The starting design is a nanobody of 123 residues, modelled with its three CDR loops against a mostly helical face of a bacterial nucleotidyltransferase.

Target sequence: MYKRDWRLFLMEILESINKIEKYTENIKSFEDFLLDSKTVDAVIRNLEIIGEAAGKIPEEIRNKANNIQWRQIIGLRNRLIHGYFAIDIAIVWEILQKDMPELKKNLLENFYSDIENLK

Starting nanobody: QVQLVESGGGLAKPGGSLRLSCVATGTIDSDNIMGWYRQAPGKDRELVAEIFFTGKIKYADSVKGRFTISRDDAKNAVYLQMSDLKSEDTAVYYCNIVLLLSSDRPVGLRRYWGQGTRVTVSS

Predicted structure:
């Protein structure tokens, strides 16, 4: 198994986090976020990308960073959907305020040296 | 473009102290990792200490309890307080910064190095 494949999925997660940060850098409240449906849609798309990329990382690599809530991240799409009809935008906002910064912190603290030499 | 300027190296006696300083200039993203490596004559460069933008700190086992790393984000500076110096601490000390280059597509991690400052510990 090639070590470089899983590092590319880590970089994909970081890229999507970076995009979300850029999209929301000037949004300071939940009400402003809720009213910006284009930004909400872009954020949700990137959260889905994060979950899919996390699911492609081998379990043995995920176990090296047991302080990361991998199952919650991999199931992120299901966490966003409540029932048949709607994504709960308040849950998206909570993820941006708490879970996403924690994920970025833990990814860099556990893996920065593994991905430093990628381009 | 990033430049790192170290200062504070010099001559110390065993048991003494020195404080190294390093200031980064240029375009510095806030989500960075700053640190100190050292290279003794005839040896490979090795990690001494690093400090993440999150406040997490890592030390080499050989300096744990004797050296303290800290950072000043307003100045883009990192410091290494060296105490209880030993002859084996003699080396060139290199400041470094790892940047998450958020403007790159895809994003990348890049490491930049200072020119080094010499620390000599001798009786």
């Amino acid at each position: 198994m090639y070590k470089r494949d899983w590092r590319l999925f880590l970089m994909e997660i970081l890229e999507s986090i970076n995009k979300i940060e850029k999209y929301t850098e000037n949004i300071k409240s939940f009400e402003d976020f809720l009213l910006d449906s284009k930004t909400v849609d872009a954020v949700i798309r990137n959260l889905e990308i994060i979950g899919e990329a996390a699911g492609k990382i081998p379990e043995e690599i995920r176990n090296k960073a047991n302080n990361i809530q991998w199952r919650q991240i991999i199931g992120l799409r299901n966490r966003l959907i409540h029932g048949y009809f709607a994504i709960d935008i308040a849950i998206v906002w909570e993820i941006l305020q708490k879970d996403m910064p924690e994920l970025k912190k833990n990814l860099l603290e556990n893996f920065y040296s593994d991905i430093e030499n990628l381009k | 473009q990033v430049q790192l300027v170290e200062s504070g190296g010099g001559l110390a006696k065993p048991g003494g102290s020195l404080r190294l300083s390093c200031v980064a200039t240029g375009t510095i993203d806030s989500d960075n990792i700053m640190g100190w490596y050292r290279q003794a004559p005839g040896k490979d460069r090795e990690l001494v200490a690093e400090i993440f933008f999150t406040g997490k700190i890592k030390y080499a086992d050989s300096v744990k309890g004797r050296f303290t790393i800290s950072r000043d984000d307003a100045k883009n500076a990192v410091y290494l307080q060296m105490s209880d110096l030993k002859s084996e601490d003699t080396a060139v000390y290199y400041c470094n910064i790892v940047l998450l280059l958020s403007s790159d597509r895809p994003v990348g991690l890049r490491r930049y190095w200072g020119q080094g400052t010499r620390v000599t510990v001798s009786s």

The binder's I33, E50, F52, V98 and L109 surround target Y112. Its CDR2 also covers target K105, L108 and E109, while binder D31 and R111 form salt bridges with target K104 and E116, respectively. Numbering is sequential along each chain and follows no antibody scheme. All structures and outcomes here are computed predictions about the interface, not measurements.

What happens with D to W at position 31 and I to P at position 33, both in CDR1? Predicted binding is greatly reduced. D31 pairs with target K104 and I33 rests against target Y112, but the mutant cannot be placed reliably. Lost charge pairing or a proline-constrained backbone could be responsible.

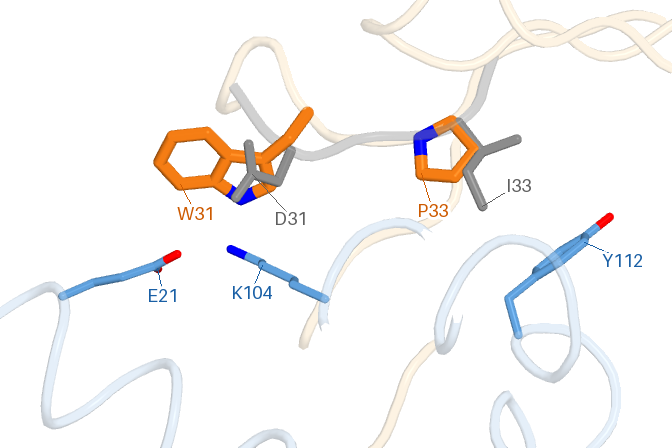
D to W at position 31 and I to P at position 33 on the earlier pose, with old side chains gray, new ones orange and target E21, K104 and Y112 blue. In every panel, a dashed line is a polar contact in that particular model; the discussion ignores those that don't recur across predictions.

How does F to D at position 53, in CDR2, fare? Predicted binding is reduced. The ring lies against target L108, whereas aspartate finds no lasting partner, probably because a small charged group suits that hydrophobic spot poorly.

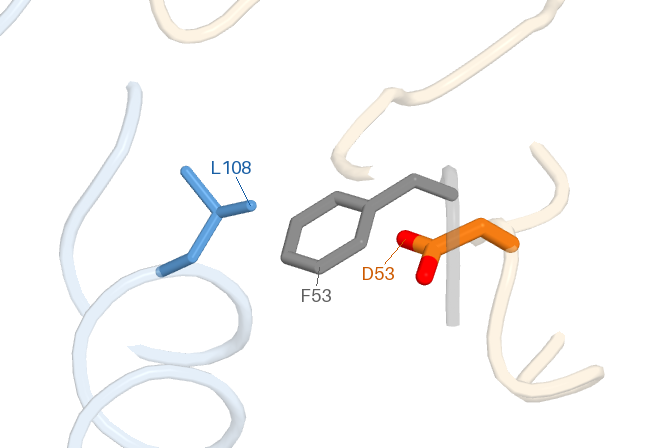
F to D at position 53, beside target L108.

What about E to I at position 50 with F to H at position 52? This CDR2 pair sharply reduces predicted binding, leaving no trustworthy pose. Binder E50 hydrogen-bonds to target Y112, which isoleucine's side chain cannot do, and F52 covers target E109 and Y112 with a larger, less polar ring than histidine's. Either change may matter.

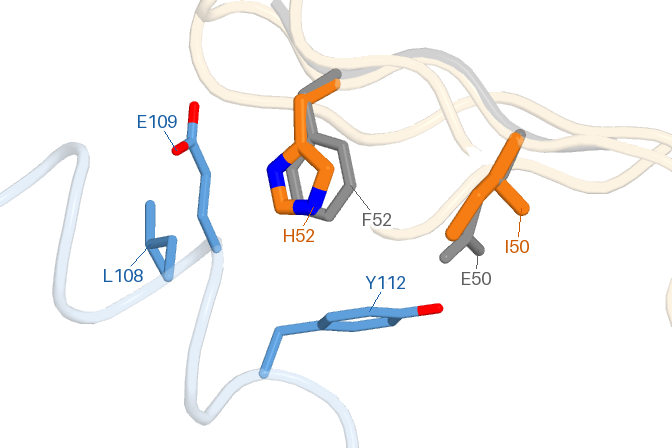
E to I at position 50 and F to H at position 52 on the earlier pose, with target L108, E109 and Y112.

In CDR3, what follows from D to G at position 104, R to D at position 105 and P to R at position 106? Predicted binding is improved, and this mutant becomes the current lead. Where R105 puts a positive charge near target K19, D105 forms a salt bridge. P106 only grazes target E15, but R106 pairs with it and hydrogen-bonds to the backbone of target K119. Position 104 goes from no steady contact to brushing target N18 and K22. Better charge matching is a plausible cause, though no substitution is tested alone.

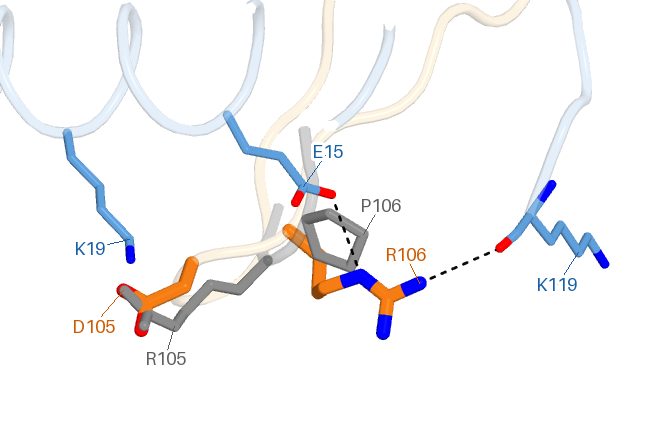
R to D at position 105 and P to R at position 106, with the old binder overlaid on the new pose near target E15, K19 and K119.

What comes of K to L at position 56, L to G at position 100 and R to K at position 110? Predicted binding is strongly reduced, and the mutant's placement is uncertain. In the current lead, K56 leans on target E109, while the two CDR3 residues merely skim target K104 and N117. These contacts do not single out a cause.

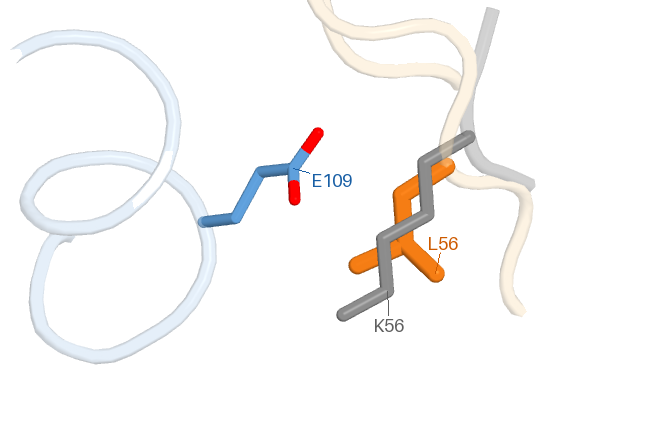
K to L at position 56 on the earlier pose, beside target E109.

How do F to W at position 52 and G to N at position 104 perform? They greatly reduce predicted binding, and no dependable pose emerges. G104 hardly meets the target, while F52 fits against target E109 and Y112. Tryptophan may be too bulky there, although losing glycine could also alter CDR3.

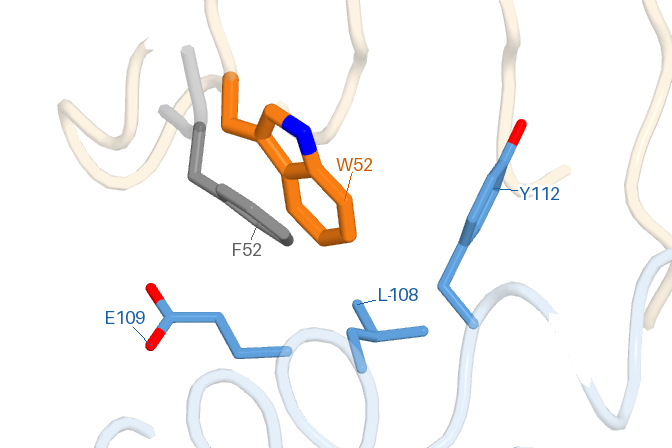
F to W at position 52, with target L108, E109 and Y112.

And D to I at position 31, F to L at position 52 and K to F at position 56? Again predicted binding is much reduced, with the new contacts unresolved. The substitutions remove the charge that pairs with target K104, the ring on target Y112 and the lysine on target E109, so blame cannot be apportioned.

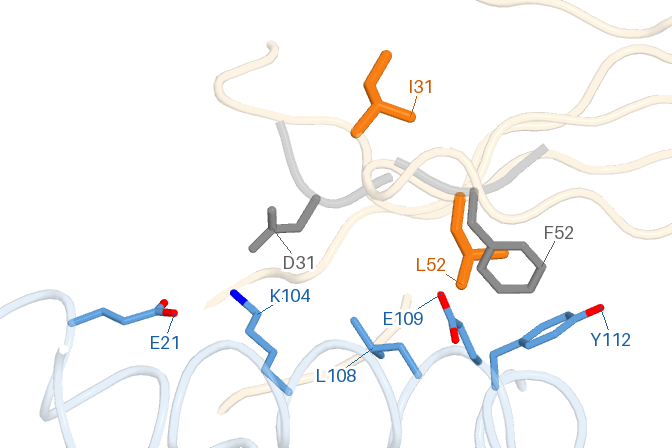
D to I at position 31 and F to L at position 52, with target E21, K104, E109 and Y112.

What if F to L at position 52 comes with L to P at position 109 and R to D at position 110? Predicted binding is reduced. The binder shifts, with L52 still touching target E109 and Y112 and D110 gaining a salt bridge to target K119. However, binder P109 meets target E116, L118 and K119 in place of leucine's partners L108, Y112 and I115, and a backbone hydrogen bond to target N117 disappears. Those losses may outweigh the new bridge.

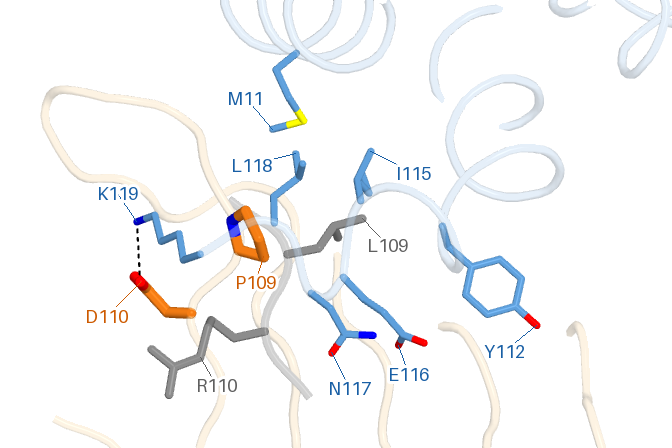
L to P at position 109 and R to D at position 110, with target Y112, I115, N117 and K119.

What does R to K at position 111, in CDR3, do? It reduces predicted binding. Both side chains form a salt bridge with target E116, so that contact does not explain the difference. Binder V98 regains target Y112, but binder L109 loses target L108 and its backbone bond to target N117, suggesting an indirect effect on the loop.

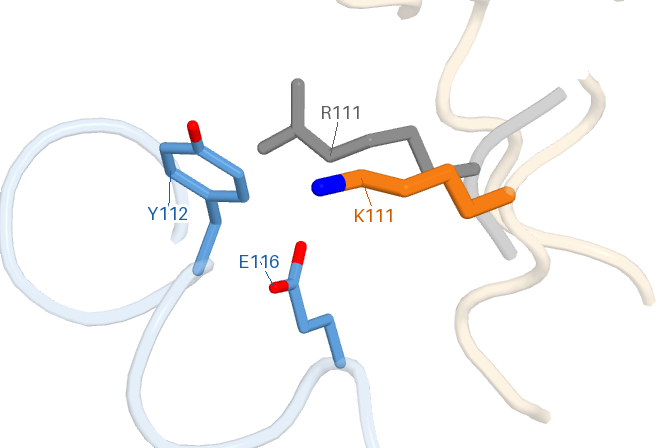
R to K at position 111, with target Y112 and E116.

How does T to S at position 54, in CDR2, turn out? Predicted binding is improved, and S54 joins the current lead. Like threonine, serine touches target K105 and hydrogen-bonds to target E109. Binder V98 regains target Y112 and the backbone bond to target N117 is lost, but both also happen in the preceding mutant, so the gain remains unexplained.

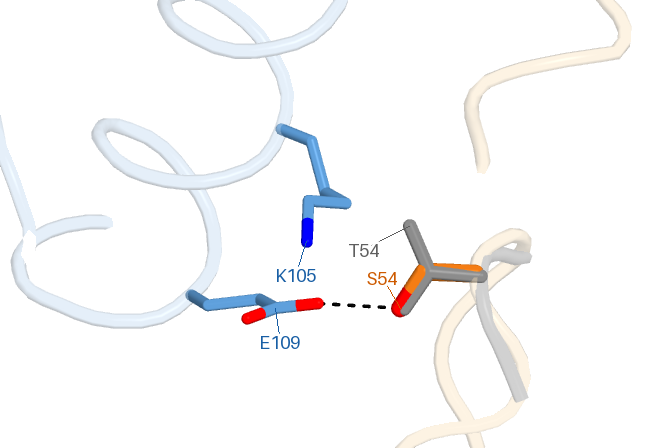
T to S at position 54, with target K105 and E109.

What results from F to Y at position 53 and V to F at position 107? The pair improves predicted binding, and both are carried forward. Y53 keeps the ring's contacts with target K105 and L108, while F107 adds target M11 to valine's partners L14, E15 and N18. Binder L109 also reaches M11, and binder K58 bonds to the backbone of target E109, though the bridge to target K19 is lost. Broader hydrophobic coverage may explain the gain, but neither substitution can claim it alone.

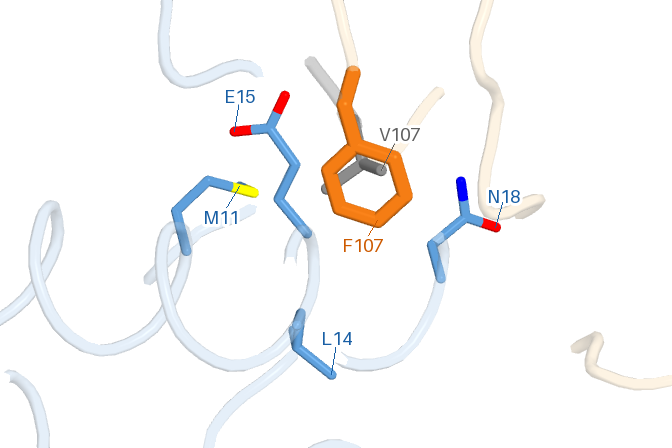
V to F at position 107, with target M11, L14, E15 and N18.

What is the effect of D to E at position 31? Predicted binding is essentially unchanged, and the current lead keeps D31. Either acid pairs with target K104 while sitting near the like-charged target E21, so the extra length seems to matter little.

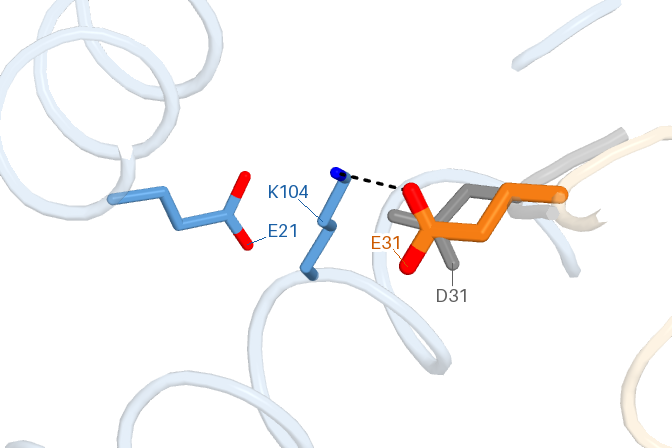
D to E at position 31, with target E21 and K104.

How does the design respond to F to K at position 52? Predicted binding is greatly reduced, and no reliable pose is found. A flexible, charged chain probably cannot replace the flat ring against target E109 and Y112.

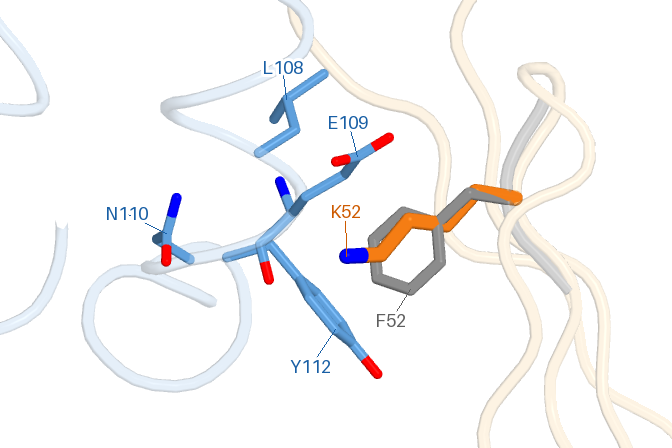
F to K at position 52 on the earlier pose, with target L108, E109, N110 and Y112.

What if F to K at position 52 is joined by I to K at position 57? The reduction in predicted binding is again large, and the pose doubtful. Binder I57 has no stable target contact, so losing the ring on target Y112 is probably explanation enough.

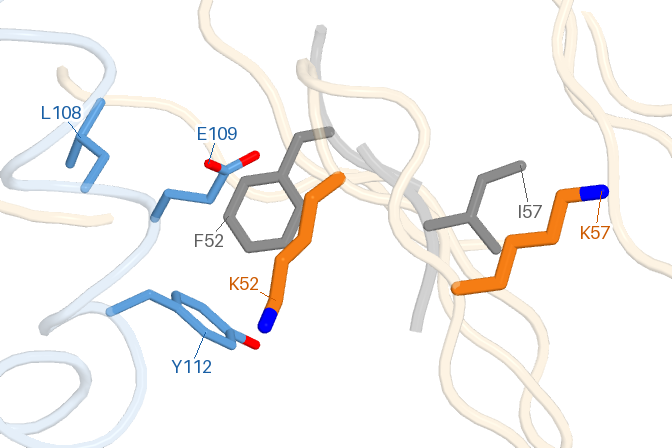
F to K at position 52 and I to K at position 57, with target L108, E109 and Y112.

And F to K at position 52 with F to V at position 107? Predicted binding is reduced. The binder settles differently: K52 hydrogen-bonds to the backbone of target E109 but misses target Y112, V107 gives up target M11, and binder D29 replaces D31 in pairing with target K104. Why this costs less than K52 alone is unclear.

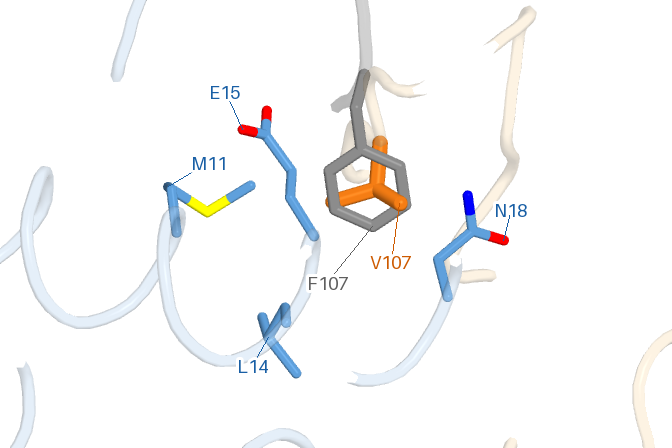
F to V at position 107, with target M11, L14, E15 and N18.

What happens with V to N at position 98, R to D at position 106 and F to Y at position 107? Predicted binding is sharply reduced. D106 turns a glancing contact with target K119 into a salt bridge, but N98 leaves target Y112, and Y107 keeps only target M11, losing L14, E15 and N18. Added polarity at these packing sites may be the cause.

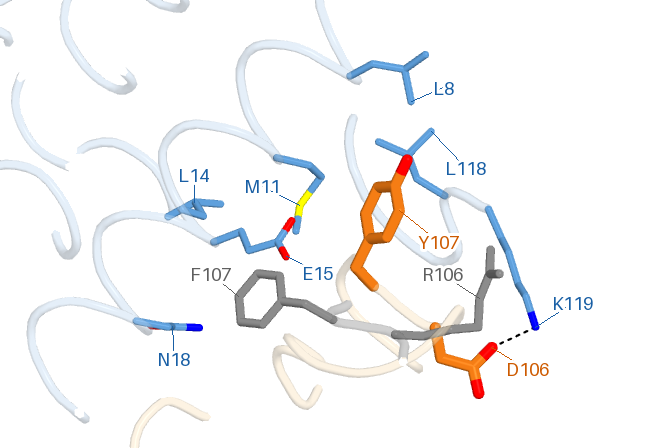
R to D at position 106 and F to Y at position 107, with target M11, L14, E15, N18 and K119.

The best design overall carries Y53, S54, G104, D105, R106 and F107. Its interface is confidently modelled, and its predicted binding is greatly improved over the start.

Final sequence: QVQLVESGGGLAKPGGSLRLSCVATGTIDSDNIMGWYRQAPGKDRELVAEIFYSGKIKYADSVKGRFTISRDDAKNAVYLQMSDLKSEDTAVYYCNIVLLLSSGDRFGLRRYWGQGTRVTVSS

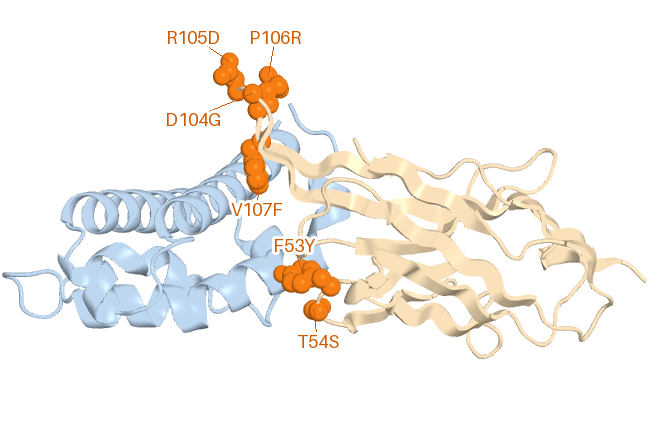
The final complex, with the target pale blue, the binder pale orange and side chains that differ from the start as orange spheres.

The predictions favor a binder that encloses target Y112 with hydrophobic I33, F52, V98 and L109, plus hydrogen bonds from E50 and R111. Beside that core, they favor an aromatic residue at position 53 on target L108, serine at 54 bonding to target E109 and, alongside Y53, phenylalanine at 107 over target M11 and L14. An acid at binder position 31 suits target K104, and arginine is preferred to lysine at 111, opposite target E116. The binder's G104, D105 and R106 help as a group, although their salt bridges do not persist in the final model. The predictions argue against aspartate at 53 and against replacing F52, since every mutant lacking it fares worse. Proline at 33 or 109 and more polar residues at 98 and 107 also look unfavorable, though that evidence comes only from combined substitutions.